Minibinder design against a Streptomyces SRPBCC family protein

The target is an SRPBCC family protein from Streptomyces, and the sequence used here may be just one domain of it.

Target sequence: MSSLIQHYKIECSPEKIWLLLEDGRRYLAAVMGSAPAQISAEWPQTGSTAHHGVTIGPVRSSALTVVRHSLAPRELRMEVRAGSLGTLGLDLDVRPWGDAALVTVQEYPLSPQGLYSFAQSLPLMLLLRGRHRGVLFEAEQSQLTRVQP

Starting binder, 73 residues: DKKEVILEAFKFILREAAKDDNRDVLKFFVRFFVDANPDSEEAAKLREAVKNGDGDGKEVVDALLSLARKFLQ

Backbone model:
């Protein structure tokens, strides 16, 4: 009862989806509604942070996102600290599925004290659920490539 | 002040789901708040709306907002 889990079959490789996640400014702008003012150069490595806003209609909040675990191109676990909208975990798991990828997005409140914490974060969790659907299906159309030294 | 920020965010999300006829989001909210407040008049109304197929999304949204406000008291 305390988490939202969605599964998407995306018609591109796990590596192409990971390129989306690596472009942290673009990724966070698309899902959070504003580009980060500051983001770690090593994003999305474990320990990376981003300072950004969150916009839900007329509601605006400042937020800090911290990468708690990152294993390219499979796992990204983030903590989103959004002030009055709560603190939530945001986990992405990317697995190969033939020529496609199975992307699992899981969101859960990190303030573990019952239904109040879940209700506090629920509007943000539902916003991010819809935004991730959009971003992931746009990745199918995208010509993302990693720039190599 | 936190309560009002949360309620404004709920209001936006619920109204967008109703405009888009997003039944999955609305059903999720109904189940969550009905389970949290099973004896309320609003919960009884929502159970009937879900059972009979909803008509007007505004009524469902208004009932959900009323339950959310009670929950956050």
């Amino acid at each position: 009862m305390s988490s939202l889990i969605q599964h998407y079959k995306i018609e591109c490789s796990p590596e192409k989806i990971w390129l989306l996640l690596e472009d942290g400014r673009r990724y966070l702008a698309a899902v959070m509604g504003s580009a980060p003012a500051q983001i770690s150069a090593e994003w999305p490595q474990t320990g990376s942070t981003a300072h950004h806003g969150v916009t839900i209609g007329p509601v605006r909040s400042s937020a800090l996102t911290v990468v708690r675990h990152s294993l390219a191109p499979r796992e990204l676990r983030m903590e989103v600290r959004a002030g009055s909208l709560g603190t939530l975990g945001l986990d992405l798991d990317v697995r190969p599925w033939g020529d496609a990828a199975l992307v699992t997005v899981q969101e859960y409140p990190l303030s573990p004290q019952g239904l109040y914490s879940f209700a506090q974060s629920l509007p943000l969790m539902l916003l991010l659920r819809g935004r991730h659907r959009g971003v992931l299906f746009e990745a199918e159309q995208s010509q993302l490539t990693r720039v190599q030294p | 002040d936190k309560k009002e920020v949360i309620l404004e965010a709920f209001k936006f999300i619920l109204r967008e789901a109703a405009k888009d006829d997003n039944r999955d989001v609305l059903k999720f909210f109904v189940r969550f708040f009905v389970d949290a407040n099973p004896d309320s008049e609003e919960a009884a109304k929502l159970r009937e709306a879900v059972k009979n197929g909803d008509g007007d999304g505004k009524e469902v949204v208004d009932a959900l907002l009323s339950l959310a406000r009670k929950f956050l008291q």

The site is a largely hydrophobic helical stretch of the target that includes Leu115, Tyr116, Phe118, Ala119, Leu122, Pro123 and Leu126. Beside it lie the target's Ile56, Gly57, Pro58 and Ser84. The starting binder covers this surface with helices 1, 2 and 4.

All structures and binding effects here are computational predictions, not measurements. Each mutant is made from and compared with the parent sequence, meaning the best design up to that point. Substitutions are always in the binder.

Mutant 1. Phe12→Leu + Phe71→Leu + Leu72→Met. Phe12 in helix 1 rests on target Ile56, Gly57 and Pro58. In helix 4, Phe71 covers target Leu115, Tyr116 and Ala119, and Leu72 meets Tyr116. The mutant is predicted to bind far worse and is dropped. It has no reliable modelled placement, so the loss cannot be traced to a particular contact.

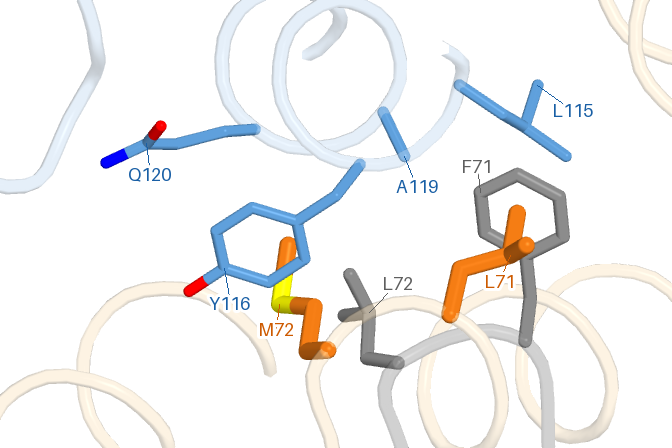
Phe71→Leu + Leu72→Met beside target Leu115, Tyr116 and Ala119, with old side chains gray, new ones orange and target residues blue. The close-ups each come from a single predicted structure, whose polar contacts are dashed; only those that persist from model to model count as bonds in the text.

Mutant 2. Phe10→Val + Phe12→Gln + Ile13→Met. Along helix 1, Phe10 touches target Ala119, Leu122 and Pro123, Phe12 touches Ile56 to Pro58, and Ile13 touches Ile56, Pro123, Leu126 and Leu127. Predicted binding is much worse, and the parent sequence stays. No dependable complex emerges. Reshaping so much of one hydrophobic face at once may spoil its fit.

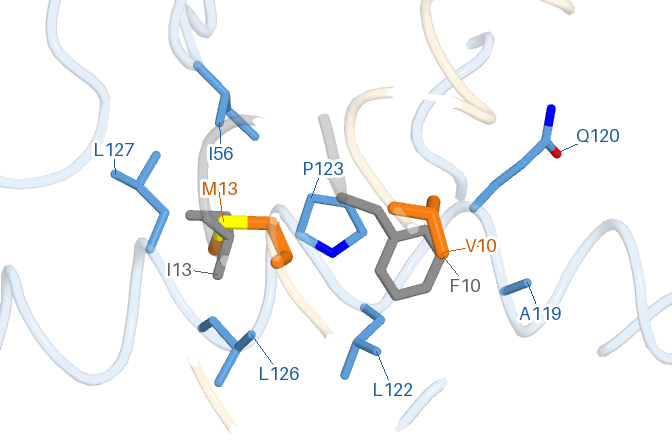
Ile13→Met + Phe10→Val near target Ile56, Ala119, Pro123 and Leu126.

Mutant 3. Val5→Tyr. Val5, early in helix 1, sits against target Ser84. This mutant is predicted to bind worse and is not kept. Its position on the target is uncertain, but a plausible reading is that the large ring lacks room where valine fits.

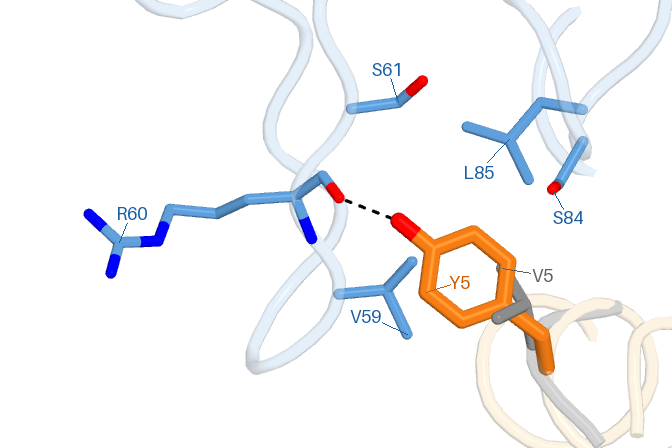
Val5→Tyr near target Val59, Ser84 and Leu85.

Mutant 4. Asp24→Asn + Phe32→Tyr. In helix 2, Asp24 grazes target Arg129, while Phe32 lies on Leu115, Phe118 and Ala119. The pair is predicted to bind worse and is discarded. The binder cannot be placed with confidence. Either a hydroxyl in a nonpolar patch or the loss of a negative charge near the arginine could be responsible.

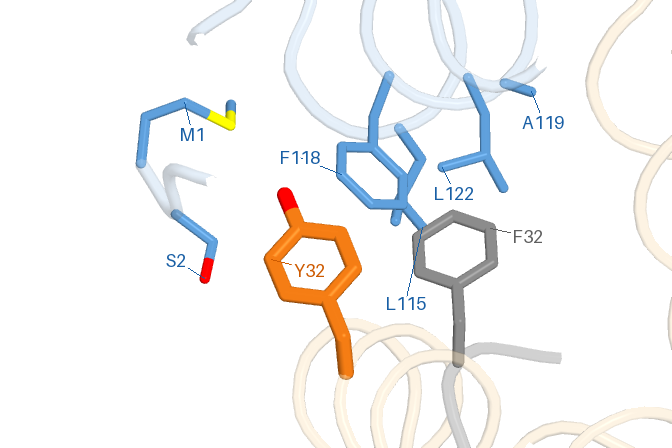
Phe32→Tyr beside target Leu115, Phe118, Ala119 and Leu122.

Mutant 5. Phe10→Tyr. The Phe10 ring lies over target Ala119, Leu122 and Pro123. The mutant is predicted to bind better and becomes the parent sequence. Tyr10 still contacts Ala119 and Pro123, and now hydrogen-bonds to the backbone of Ala119. The gain probably comes from adding a polar anchor while keeping an aromatic ring against the target helix.

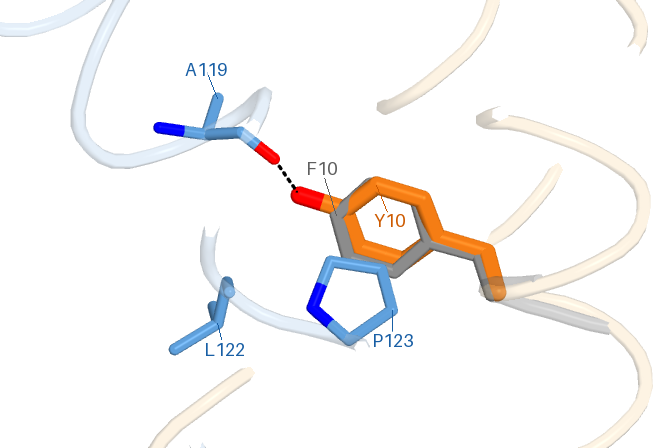
Phe10→Tyr with target Ala119, Leu122 and Pro123.

Mutant 6. Ile6→Gln + Phe12→Leu + Phe71→Tyr. Ile6 in helix 1 leans on target Gln120, Phe12 on Ile56 to Pro58, and Phe71 on Leu115, Tyr116 and Ala119. The combination is predicted to bind far worse, so it is set aside. No trustworthy arrangement is found, and the three effects cannot be separated.

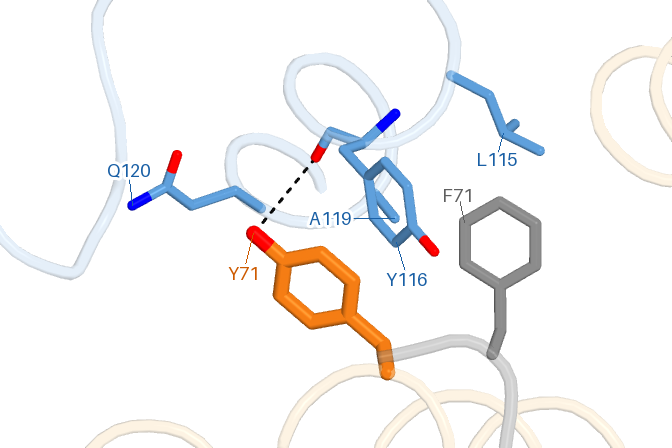
Phe71→Tyr near target Leu115, Tyr116, Ala119 and Gln120.

Mutant 7. Phe12→Tyr. Phe12 covers target Ile56 and the loop residues Gly57 and Pro58. Predicted binding is essentially unchanged, and the parent sequence is retained. Tyr12 touches the same residues and gains no hydrogen bond to the target, which suggests that a hydroxyl adds little without a partner.

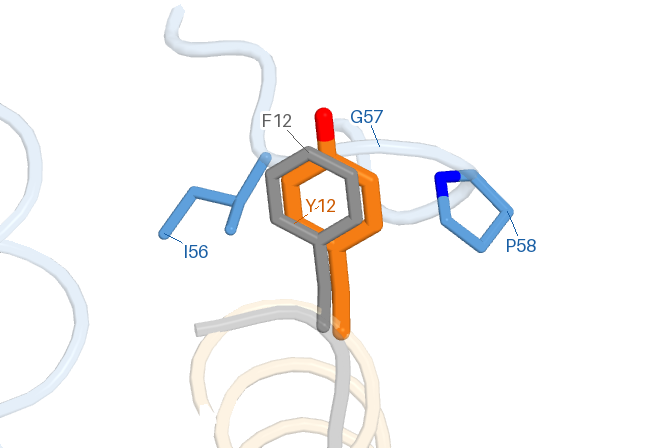
Phe12→Tyr against target Ile56, Gly57 and Pro58.

Mutant 8. Glu8→Asp + Phe71→Ala. Glu8 in helix 1 brushes target Pro58 and Val59, and Phe71 spans Leu115, Tyr116 and Ala119. The mutant is predicted to bind about as well as the parent sequence, which stays. Asp8 only skims Val59, Ala71 keeps just Leu115, and binder Phe32 loses Ala119. Meanwhile, binder Leu72 reaches Ala119, Ala36 reaches Leu115, and Asp24 forms a salt bridge with target Arg129. These new contacts may make up for the missing ring.

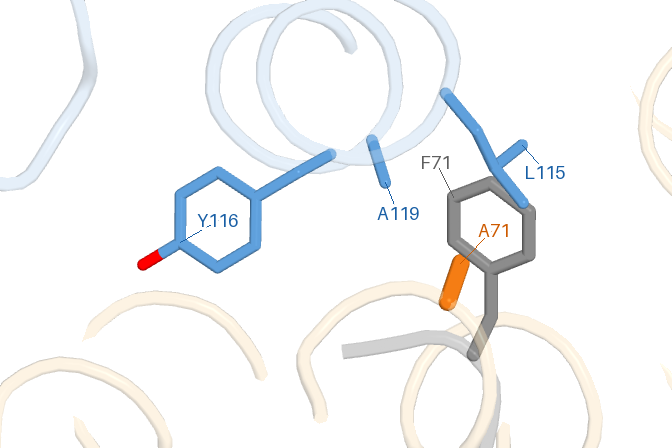
Phe71→Ala with target Leu115, Tyr116 and Ala119.

Mutant 9. Ile13→Val + Phe29→Val. Ile13 contacts target Ile56, Pro123, Leu126 and Leu127, and Phe29 in helix 2 contacts Leu122 and Leu126. This pair is predicted to bind far better and is carried forward. Val13 keeps Pro123 and Leu126, Val29 makes only glancing contact, and binder Tyr10 gains Leu122. Smaller side chains may let the helices seat more comfortably, though the contribution of each substitution is unknown.

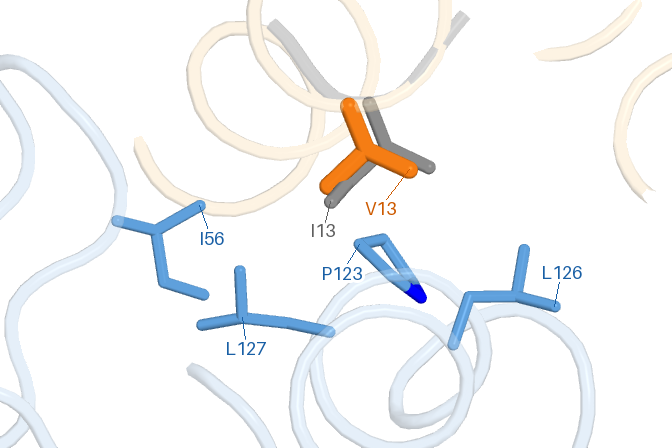
Ile13→Val near target Ile56, Pro123, Leu126 and Leu127.

Mutant 10. Val5→Asp + Phe12→Gly + Phe28→Tyr. Val5 touches target Ser84 and Leu85, Phe12 touches Ile56 to Pro58, and Phe28 in helix 2 touches Leu4, Phe118 and Leu122. There is little change in predicted binding, and the mutant is not adopted. Asp5 hydrogen-bonds to Ser84, Tyr28 keeps the old ring's contacts, and Gly12 hardly reaches the target. Binder Ala9 and Val13 pick up Leu85 and Leu127 respectively, and Glu16 pairs with target Arg131. Gains and losses seem to cancel.

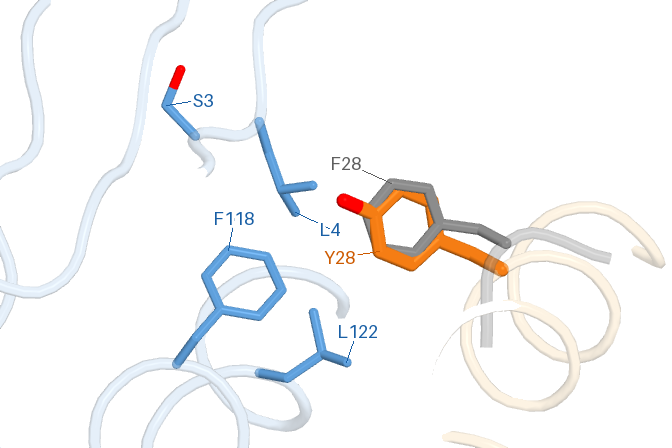
Phe28→Tyr beside target Leu4, Phe118 and Leu122.

Mutant 11. Phe28→Glu + Asp35→Tyr. Phe28 sits among target Leu4, Phe118 and Leu122, while Asp35, further along helix 2, has no lasting contact. The mutant is predicted to bind better, and both substitutions enter the parent sequence. Glu28 lies against target Leu126 and forms a salt bridge with Arg129. Tyr35 covers target Met1 and Leu115. Binder Arg31 also reaches Met1, while Val13 loses Leu126. The charge pair and the added ring could both contribute.

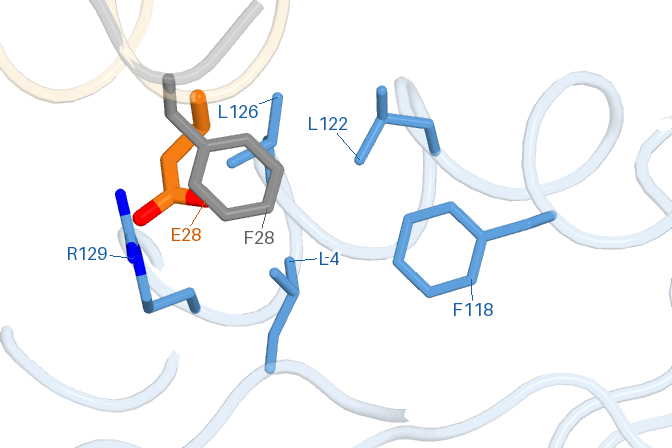
Phe28→Glu with target Leu4, Phe118, Leu122, Leu126 and Arg129.

Mutant 12. Glu28→Lys. Glu28 touches target Leu126 and pairs with Arg129. With lysine the binder is predicted to bind worse, so glutamate stays. Lys28 puts a positive charge close to Arg129, and binder Arg31 loses Met1, although Val13 and Val25 gain Leu126. Trading attraction for repulsion is the likely cause, which supports a role for the salt bridge.

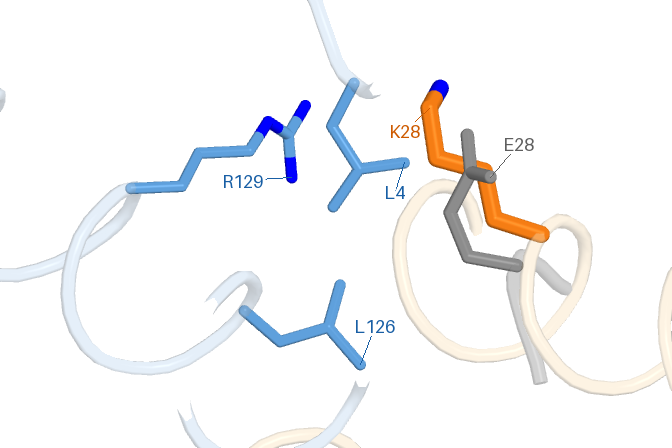
Glu28→Lys near target Leu4, Leu126 and Arg129.

Mutant 13. Glu8→Ile + Asp24→Tyr + Phe71→His. Glu8 and Asp24 lightly touch target Val59 and Arg129 respectively, and Phe71 covers Leu115, Tyr116 and Ala119. Binding is predicted to be much worse, and none of these is kept. Ile8 rests on target Pro58 and Val59, Tyr24 still only grazes Arg129, and His71 retains just Leu115. Binder Val5 leaves Ser84 and Leu85 for Val59, and Phe12 loses Pro58, so helix 1 may be pulled out of its preferred position.

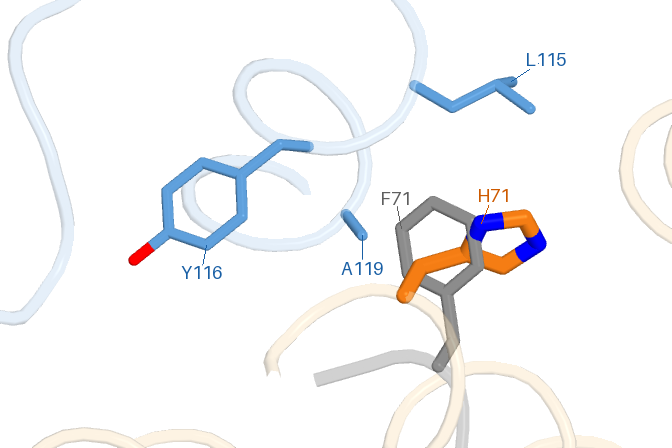
Phe71→His beside target Leu115, Tyr116 and Ala119.

Mutant 14. Lys2→Leu + Tyr35→Ile. Lys2, at the start of helix 1, contacts target Ser84, and Tyr35 contacts Met1 and Leu115. The mutant is predicted to bind far worse and is dropped. Leu2 still meets Ser84, but Ile35 makes no consistent contact, and binder Val5 loses Leu85. Isoleucine may be too short to stand in for the ring, though an effect of removing the lysine cannot be excluded.

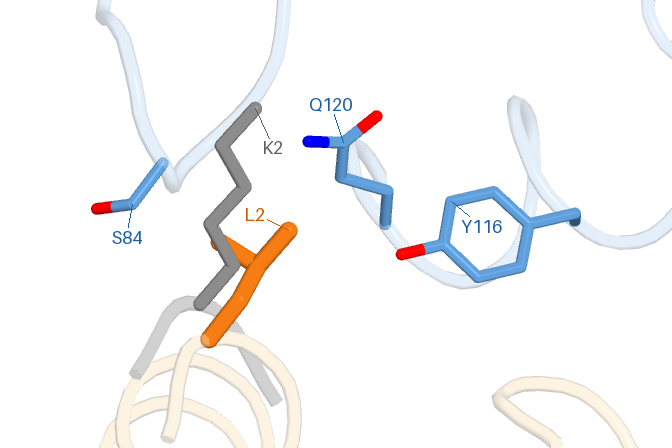
Lys2→Leu near target Ser84, Tyr116 and Gln120.

Mutant 15. Glu8→Lys + Phe32→Leu. Glu8 skims target Val59, while Phe32 now spans Met1, Leu115, Phe118, Ala119 and Leu122. Worse binding is predicted, leaving the parent sequence in place. Lys8 lies on Val59, but Leu32 holds only Phe118. Among other shifts, binder Glu28 loses Leu126 and Arg31 loses Met1. Leucine probably underfills the patch, although the charge reversal may also matter.

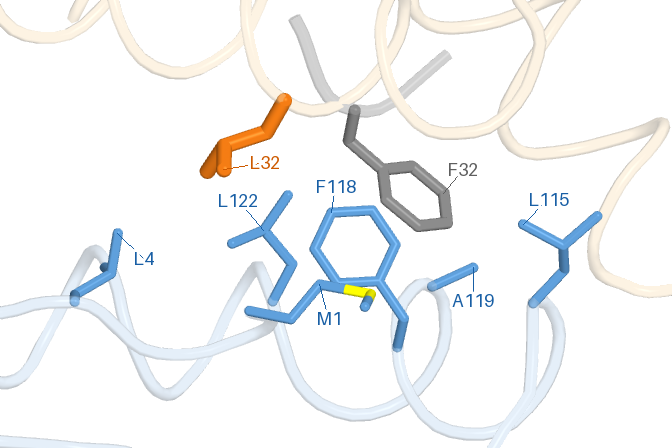
Phe32→Leu among target Met1, Leu115, Phe118, Ala119 and Leu122.

Mutant 16. Ala9→Lys + Tyr10→Phe + Glu28→Leu. Ala9 in helix 1 sits against target Ile56 and Pro123. Tyr10 hydrogen-bonds to Ala119 and touches Leu122 and Pro123, and Glu28 meets Leu126 and Arg129. This mutant is predicted to bind far worse and is discarded. No reliable complex is obtained. The groups that form the hydrogen bond and salt bridge are gone, and lysine may crowd a nonpolar spot.

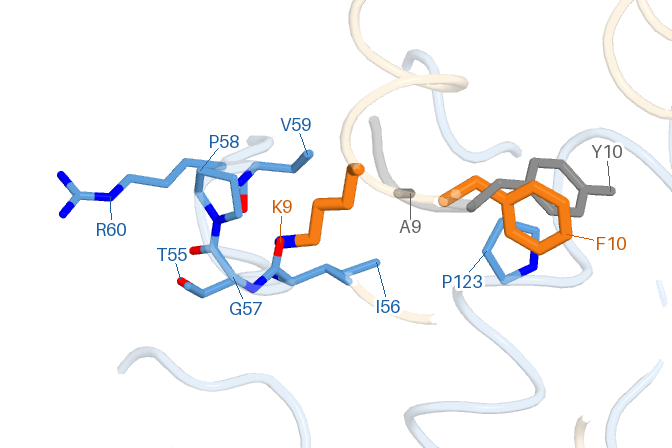
Tyr10→Phe + Ala9→Lys, laid onto the parent sequence's pose, near target Ile56, Pro58 and Pro123.

Mutant 17. Tyr10→Gln + Leu72→Met. Tyr10 bonds to the backbone of target Ala119 and covers Leu122 and Pro123, and Leu72 touches Tyr116. Predicted binding falls sharply, and the pair is not carried forward. Gln10 keeps the hydrogen bond and Pro123 but loses Leu122, while Met72 adds Ala119. Binder Val5 also loses Ser84 and Leu85. The hydrogen bond may be insufficient without the ring, though the methionine could share responsibility.

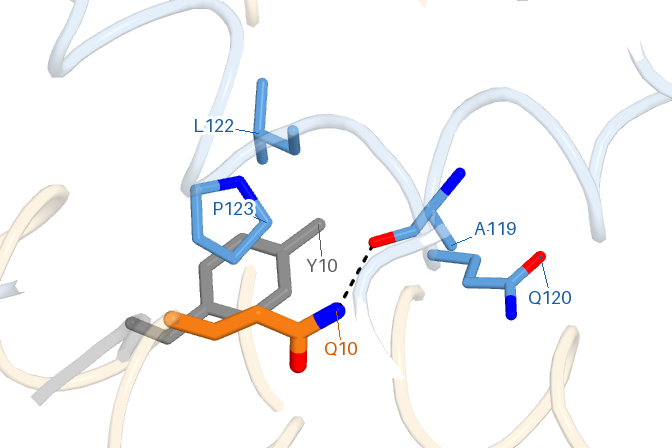
Tyr10→Gln with target Ala119, Leu122 and Pro123.

Mutant 18. Tyr10→Arg + Glu28→Gln + Phe32→Leu. Tyr10 hydrogen-bonds to target Ala119, Glu28 pairs with Arg129, and Phe32 covers the patch around Phe118. The mutant is predicted to bind far worse, so the parent sequence stands. Its placement is unreliable. Losing both rings and the negative charge together probably removes too much of the interface.

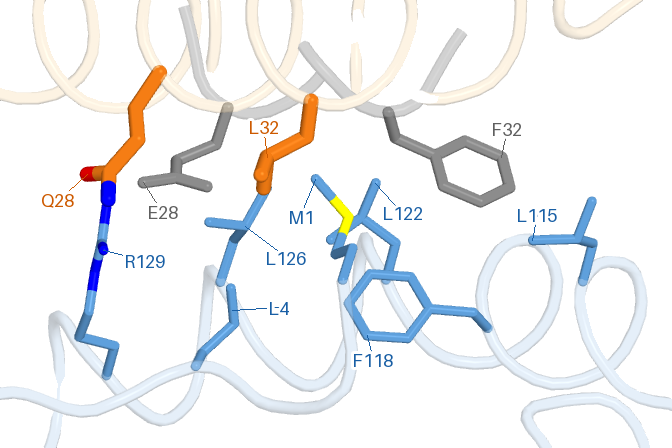
Phe32→Leu + Glu28→Gln, laid onto the parent sequence's pose, near target Leu115, Phe118, Leu126 and Arg129.

Mutant 19. Asn37→Asp + Ser40→Asn + Asp54→Thr. All three lie in binder loops and have no persistent contact with the target. The mutant is predicted to bind better and becomes the parent sequence. The new residues make no steady contact either, so the interface does not explain the gain. An indirect effect on the binder's fold is possible.

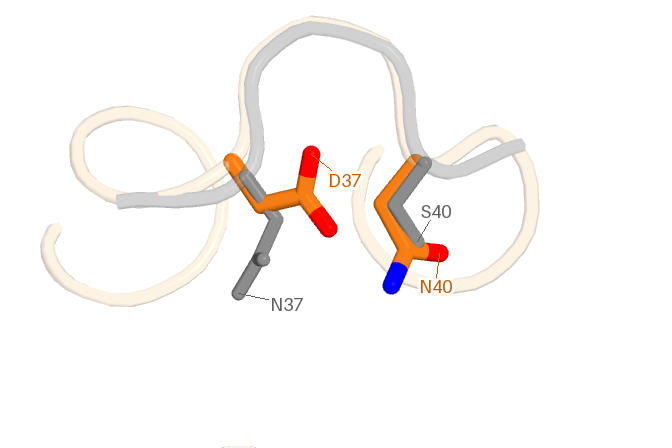
Asn37→Asp + Ser40→Asn, with no target residue close enough to be drawn.

The best design overall is mutant 19. It carries Phe10→Tyr + Ile13→Val + Phe28→Glu + Phe29→Val + Asp35→Tyr + Asn37→Asp + Ser40→Asn + Asp54→Thr. It is predicted to bind far better than the starting binder, and its interface is modelled with confidence.

Final sequence: DKKEVILEAYKFVLREAAKDDNRDVLKEVVRFFVYADPDNEEAAKLREAVKNGTGDGKEVVDALLSLARKFLQ

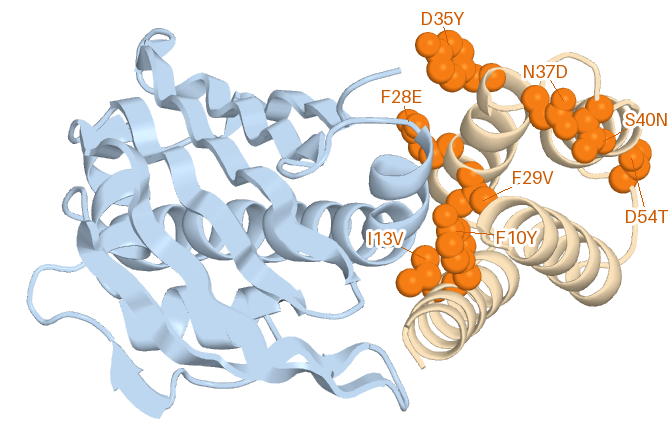
The final complex, with the target pale blue, the binder pale orange and side chains that differ from the start as orange spheres.

The predictions favor a hydrophobic face from binder helices 1 and 2, held by a few well-placed polar contacts. The clearest preferences are tyrosine at binder position 10, for ring packing plus a hydrogen bond to target Ala119, and glutamate at 28, opposite target Arg129. Evidence from combined substitutions also favors Phe32 over the patch around target Phe118, small hydrophobic residues at 13 and 29, and Tyr35 on target Met1 and Leu115. In the final model, Tyr35 also hydrogen-bonds to the Met1 backbone.

Binder Phe12 and Phe71 add contact, but each can shrink with little predicted cost in at least one combination. The predictions argue against a bulky ring at binder position 5 and a positive charge at 28. Less directly, they argue against lysine at 9 and against giving up the rings at 10, 32 and 35.